# Reshaping a minibinder against a flavin reductase

The target was a flavin reductase from an unclassified Sulfurihydrogenibium, possibly a single domain of it: MNFLEKIPKPVALITVMENIMPCYNFIVLEEDPLLIGISVNTERFTHYLLNRSFDFGINFVDISHAGAINYTGRTTGEHTNKFYGTKLTKKPAKHIRSYLIEESILSLECTKKDKISFSEYTLFIGQVVNVESKNGEFKIPLAYDFRKYTYQSNEVIEF

The starting design was a 63-residue minibinder: MSLVKQLIVIIPPEETKEENLKIVSEALERVDKDGTMTQEERDELKDDLEKLKDYFEGKITIN

Computed backbone of the complex, before any changes:
Amino acid sequence: MNFLEKIPKPVALITVMENIMPCYNFIVLEEDPLLIGISVNTERFTHYLLNRSFDFGINFVDISHAGAINYTGRTTGEHTNKFYGTKLTKKPAKHIRSYLIEESILSLECTKKDKISFSEYTLFIGQVVNVESKNGEFKIPLAYDFRKYTYQSNEVIEF
Amino acid sequence: MSLVKQLIVIIPPEETKEENLKIVSEALERVDKDGTMTQEERDELKDDLEKLKDYFEGKITIN
């Protein structure tokens, strides 16, 4: 696992019903229709909810919310209200029942379309049915591990 | 853990009893058609949706 700590990964906040979980394991699987995969550990409460939900949200918040991201990864929604504990604001979604996060710079509303089960993880596949985004310059959280966060550099190399 | 308590959270506030029952009814139909769930997952969700229906009808309380 140490080699993964050399590669910072974009961090999303997955919402299912009112639960929130940080996810470093998302991938665009198809662009039309837009399909996103999220890989979730079978031991997480989010995994239980995803199996019993029709939908989920994928939310990206500014780096200023890194403390909230860390909190959601260190607690379980089975015993803790994540919106209360993080001070993040529930936002009703337009096309799904799961909540979004008001503070998000980008939120994807997903309907669950398929899943692929592995030993310790399940890849949940969602079709994006709505996108909410904010204009502006934002710093997207990149995680080295469960507790270390950075964001994208202003230096851009173009070819 | 009771899935019913999680399901109540996603019901829009200030909905009428009739609207809440309609939402539950639509969810029950959707469960039967959802290809992503195992039969065990369907059965558990349907059971909790039926409890939610009884709650909105005033037949039970949810603790």

The site combined the target's Met17, Phe54 and Tyr99 with many basic side chains, including Arg52, Arg97, Lys112 and Lys115. Binder helix 1 lay against target Met17, Glu18 and Tyr99, and helix 2 met target Arg97 and Phe54. The following loop ran along the target strand from Lys112 to Lys115, while helix 3 faced target Tyr48, Asn51 and Arg52. All structures and outcomes here were computed rather than measured, and real binding may differ.

## 1. R30E

Following R30E, the binder was predicted to bind less tightly. Its Arg30, in helix 2, had rested against target Phe54, and with glutamate the binder could not be placed reliably. Arginine's long chain and flat cationic tip probably suited an aromatic ring better than a carboxylate did. The starting design remained the running best.

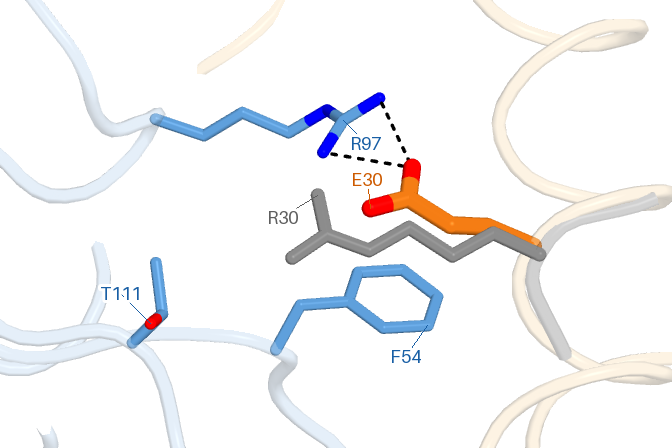
R30E near target Phe54, Arg97 and Thr111, with the old side chain gray, the new one orange and target residues blue. These views use one predicted model apiece and draw its polar contacts as dashes; only those that persist from model to model count as bonds in the text.

## 2. E44I

Following E44I, the modelled complex showed severely impaired binding. Binder Glu44, in helix 3, had hydrogen-bonded to target Tyr48 and formed a salt bridge with target Arg52. Isoleucine could do neither, but no dependable pose emerged to show whether that was the cause. The change was dropped.

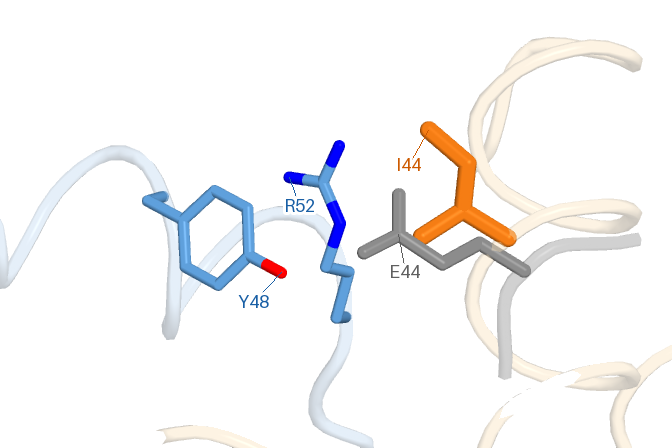
E44I beside target Tyr48 and Arg52.

## 3. L28K+V31A

Predicted binding with L28K+V31A improved. In binder helix 2, position 28 made no lasting target contact as either residue, while position 31 touched target Phe54 before and after. Binder Leu45 now reached that ring too. The smaller alanine may have let the helices settle around it, though neither change was tested alone. Both were carried forward.

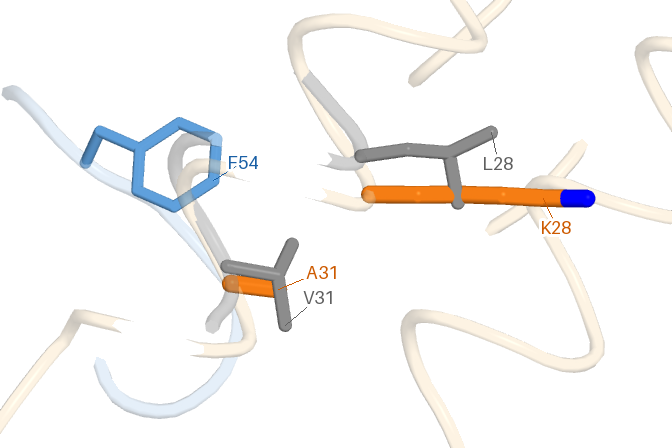
L28K+V31A with target Phe54.

## 4. Q6A+A31V

Following Q6A+A31V, the binder was expected to bind far less tightly. In the running best, binder Gln6 in helix 1 lay against target Met17 and Leu49 and hydrogen-bonded to the backbone of target Glu18. Alanine kept only the methionine contact, while the restored binder Val31 still met target Phe54.

Binder Leu7 and Asp34 also lost target Met17 and Phe54, respectively, and binder Glu44 lost its hydrogen bond to target Tyr48. Either change could have loosened the interface, and neither was kept.

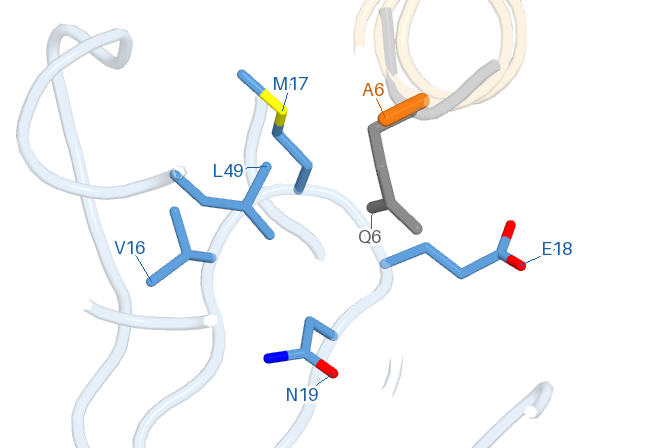
Q6A among target Met17, Glu18, Asn19 and Leu49.

## 5. Q6H+E41R

Following Q6H+E41R, the complex showed much poorer computed binding, and its arrangement became uncertain. Binder Glu41, in helix 3, had touched target Asn51 and paired with target Lys115, so arginine plausibly turned attraction into repulsion. Histidine may also have failed to reproduce binder Gln6's hydrogen bond. The effects could not be separated, and both changes were discarded.

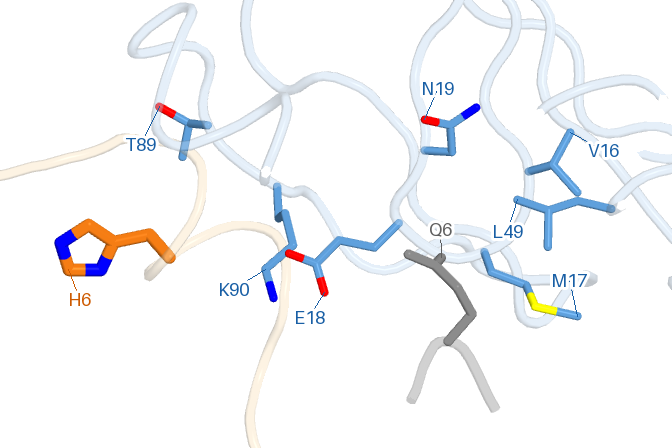
Q6H, laid onto the earlier design's pose, near target Met17, Glu18, Asn19 and Leu49.

## 6. Q6R+M37G

Binding with Q6R+M37G was predicted to worsen sharply, and no reliable placement was found. Binder Met37, in the loop after helix 2, had lain against target Arg52 and Phe54. Glycine removed that side chain and probably loosened the loop, but the loss of binder Gln6 could also have contributed. The running best stood.

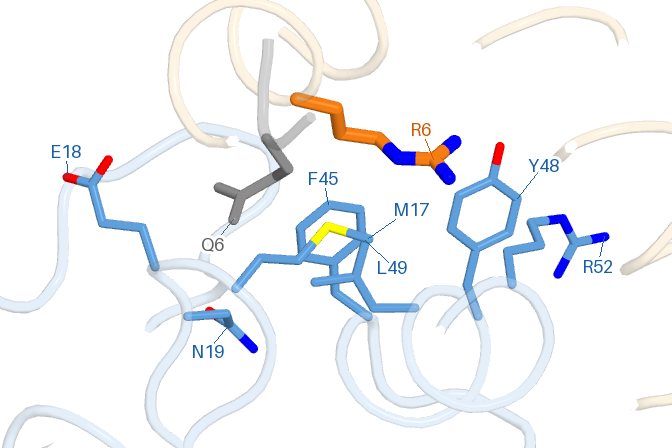
Q6R, superimposed on the earlier design's pose, near target Met17, Glu18, Phe45 and Leu49.

## 7. V9A

Following V9A, the binder was predicted to bind more tightly. Alanine in helix 1 gave up valine's packing against target Tyr99, but kept the backbone hydrogen bond to it and the contact with target Glu18. New hydrogen bonds ran from binder Ser2 and Gln6 to the backbones of target Glu78 and Asn19, respectively. A smaller residue with a greater preference for helices may have seated helix 1 better. This variant became the running best.

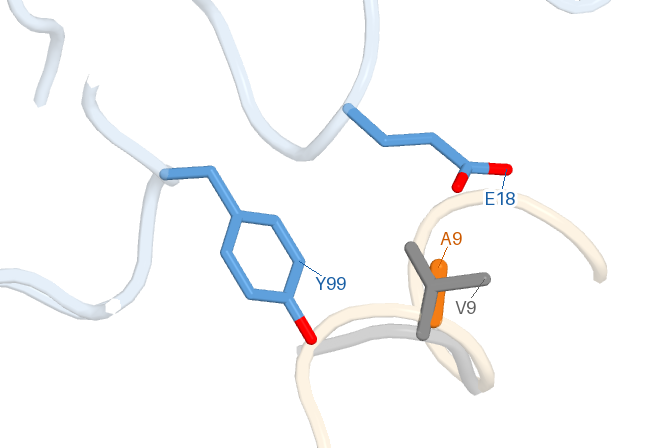
V9A beside target Glu18 and Tyr99.

## 8. P12S

Following P12S, the modelled complex showed essentially unchanged binding. Binder Pro12, in the loop after helix 1, only grazed target Arg97, and serine made no persistent contact. The position appeared peripheral, and proline stayed.

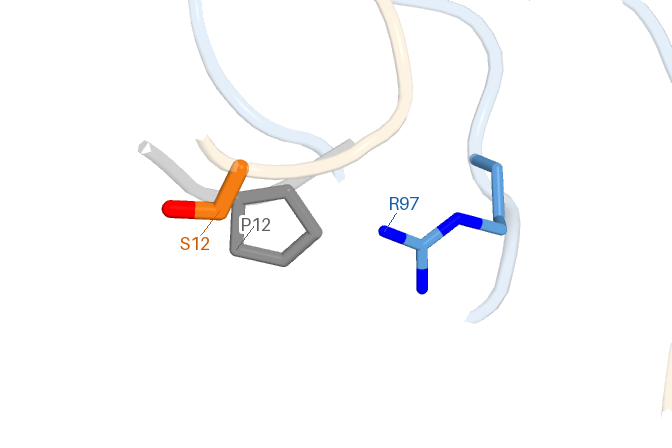
P12S near target Arg97.

## 9. N20Q

Computed binding with N20Q improved. Neither amide at this position in binder helix 2 consistently touched the target, so the contacts did not explain the gain. Glutamine generally suits a helix better than asparagine, making a steadier fold one possibility. The change was carried forward.

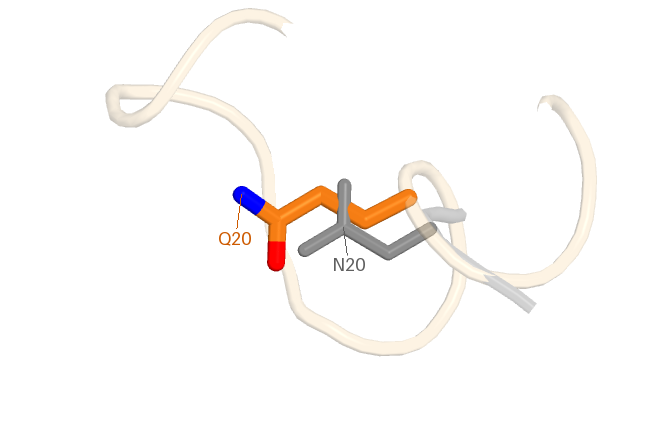
N20Q, with no target residue close enough to be drawn.

## 10. L45M

Following L45M, the binder was expected to bind less tightly. Its Leu45, in helix 3, had rested on target Phe54. Methionine kept that contact and added target Arg52, but binder Asp34 lost target Phe54 and binder Glu41 lost target Arg52. The longer side chain seemed to gain its reach at its neighbours' expense, and leucine was retained.

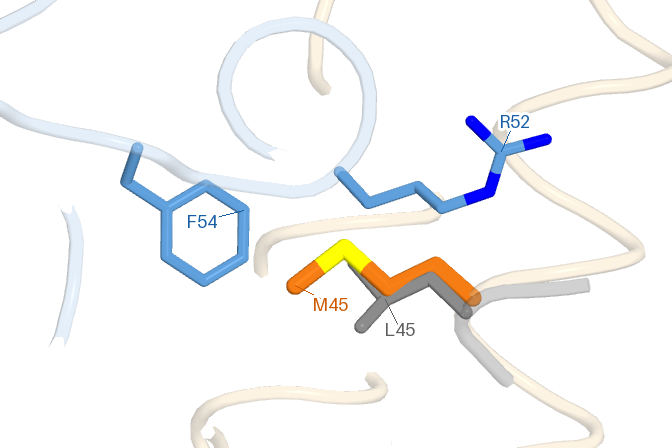
L45M beside target Arg52 and Phe54.

## 11. L45Y

Following L45Y, the predicted complex showed impaired binding. Tyrosine likewise spanned target Arg52 and Phe54, while binder Ala31, Thr36 and Glu41 came away from target Phe54, Lys113 and Arg52, respectively. As with methionine, a side chain longer than leucine apparently disturbed the surrounding fit. The change was not kept.

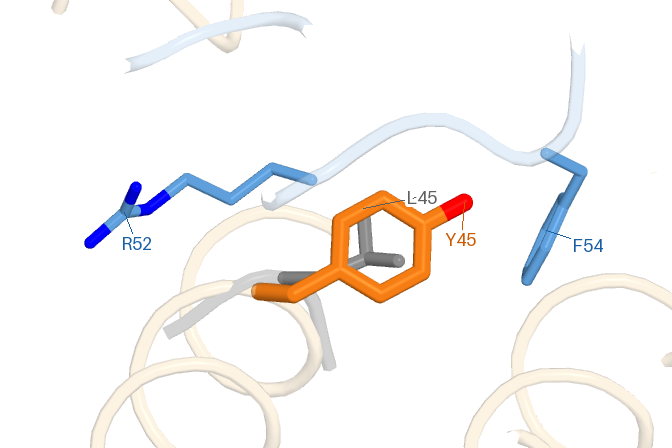
L45Y beside target Arg52 and Phe54.

## 12. Q6R

Binding with Q6R alone was predicted to worsen. Binder Gln6 had nestled among target Met17, Phe45 and Leu49, hydrogen-bonding to the target backbone at Glu18 and Asn19. Arginine kept only target Phe45 and bonded instead to the target backbone at Gly77 and Glu78.

Binder Ser2 lost its own bond to target Glu78, and binder Leu7 and Glu41 lost target Met17 and Arg52, respectively. Arginine was probably too long for the niche that glutamine filled, and glutamine stayed.

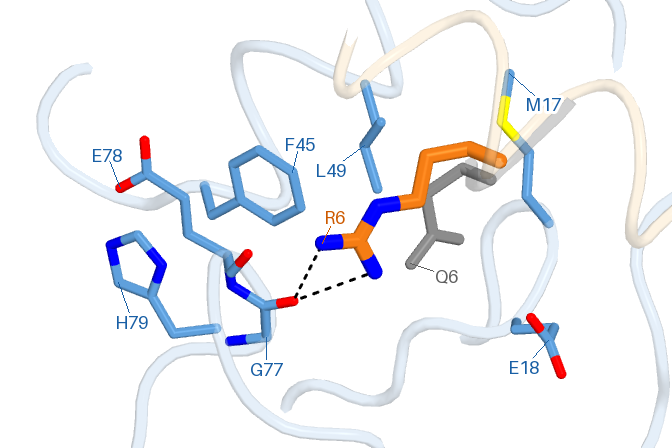
Q6R among target Met17, Glu18, Phe45, Leu49, Gly77 and Glu78.

## 13. S2G

Following S2G, the binder was predicted to bind about as tightly as the running best. Its Ser2, at the start of helix 1, had contacted target Phe45 and bonded to the backbone of target Glu78. Glycine merely brushed the ring, while binder Gln6 gained packing against target Glu18. The serine's hydrogen bond thus looked dispensable, though the change was not adopted.

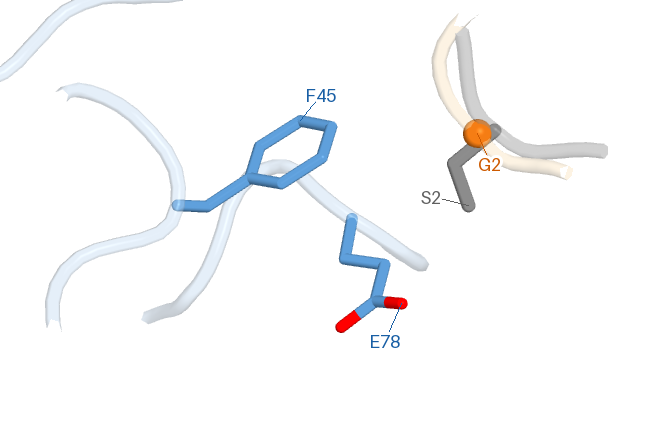
S2G near target Phe45 and Glu78.

## 14. E44V

Following E44V, the complex showed about the same computed binding. Valine still touched target Arg52 but lost the salt bridge and all contact with target Tyr48, while binder Met37 picked up target Ser53. Glutamate's polar bonds were therefore not essential here, and their loss alone was a doubtful explanation for E44I. The side chain's size or the intervening changes might have made the difference. Binder Glu44 stayed.

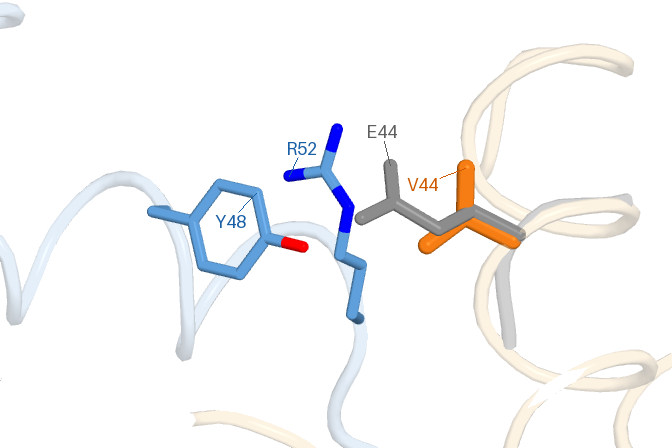
E44V beside target Tyr48 and Arg52.

## 15. A27D

Predicted binding with A27D held. Binder Ala27, in helix 2, had scarcely reached target Phe54, whereas aspartate lay against it and formed a salt bridge with target Arg97. Binder Ile10 gained a backbone hydrogen bond to that arginine, but binder Ile23 lost contact with it, and binder Gln6 left target Phe45. Gains and losses seemed to cancel, and alanine remained.

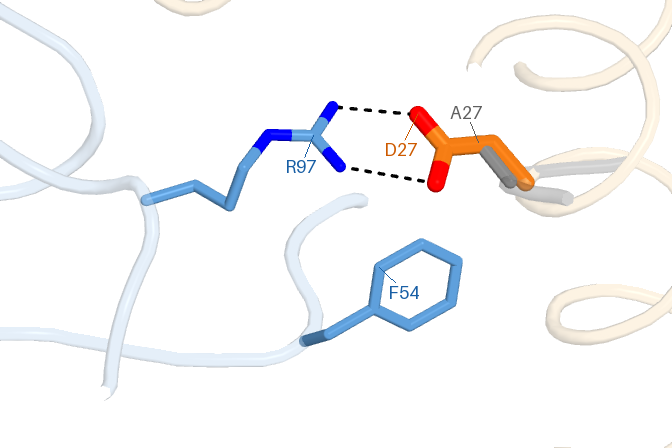
A27D beside target Phe54 and Arg97.

## 16. I10H

Following I10H, the binder was expected to bind far less tightly. Its Ile10, in helix 1, had fitted against target Met17, Arg97 and Tyr99, and histidine lost the tyrosine. A flat, polar ring was probably a poor substitute for a branched hydrocarbon among these side chains. Isoleucine was retained.

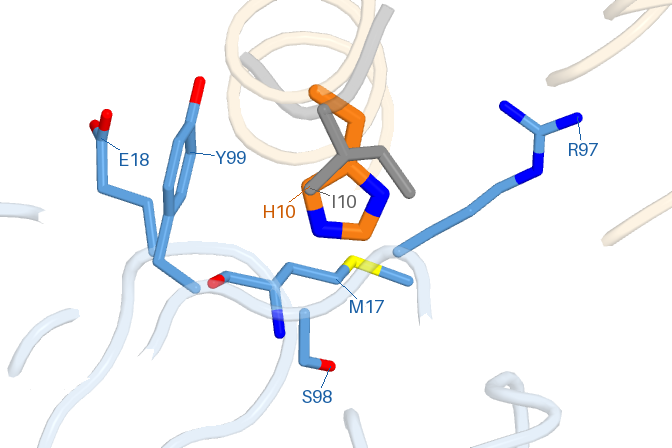
I10H among target Met17, Arg97 and Tyr99.

## 17. M37R

Following M37R, the modelled complex showed greatly impaired binding and had no trustworthy pose. Binder Met37 had offered an uncharged surface to target Arg52 and Phe54. Arginine would have brought positive charge close to target Arg52 and Lys112, so repulsion was a plausible cause. The change was discarded.

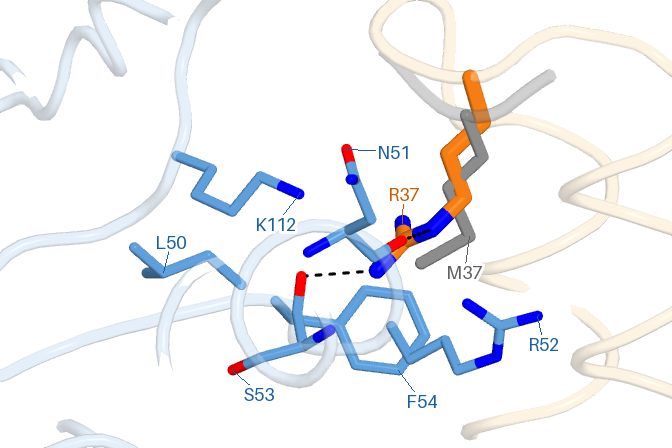
M37R near target Arg52, Ser53, Phe54 and Lys112.

## The final design and what the target favored

The overall best design carried V9A+N20Q+L28K+V31A and was predicted to bind far better than the start, with a confidently modelled interface: MSLVKQLIAIIPPEETKEEQLKIVSEAKERADKDGTMTQEERDELKDDLEKLKDYFEGKITIN

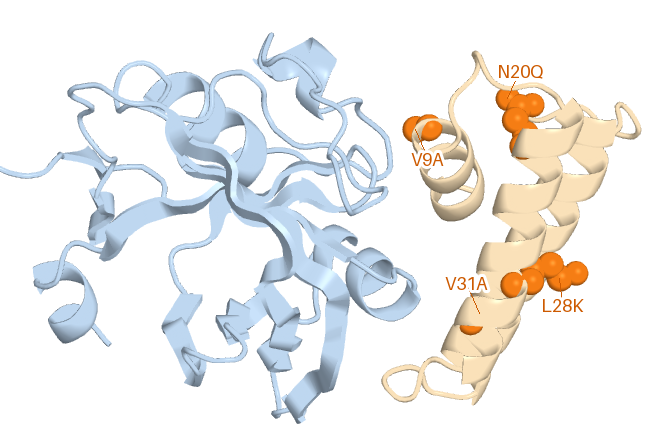
The final complex, with the target pale blue, the binder pale orange and the side chains changed by V9A+N20Q+L28K+V31A as orange spheres.

On binder helix 1, the predictions favored glutamine at position 6, whose amide reached the target backbone at Glu18 and Asn19, and a branched hydrophobic residue at 10, against target Met17, Arg97 and Tyr99. Around target Phe54, they favored binder Arg30, an uncharged Met37 and leucine over longer side chains at 45. Binder Thr36 and Glu41 tied the design to the target strand from Lys112 to Lys115, although neither was tested alone.

The predicted gains came with smaller side chains at the interface and changes away from it: binder Ala9, Gln20, and Ala31 together with Lys28. Binder positions 2, 12 and 27 tolerated the substitutions tried, while 44 gave mixed results.

The predictions argued against glutamate at binder position 30, arginine at 6 or 37, and histidine at 10. They favored preserving the close fit around target Met17 and Phe54 over adding contacts that displaced existing ones.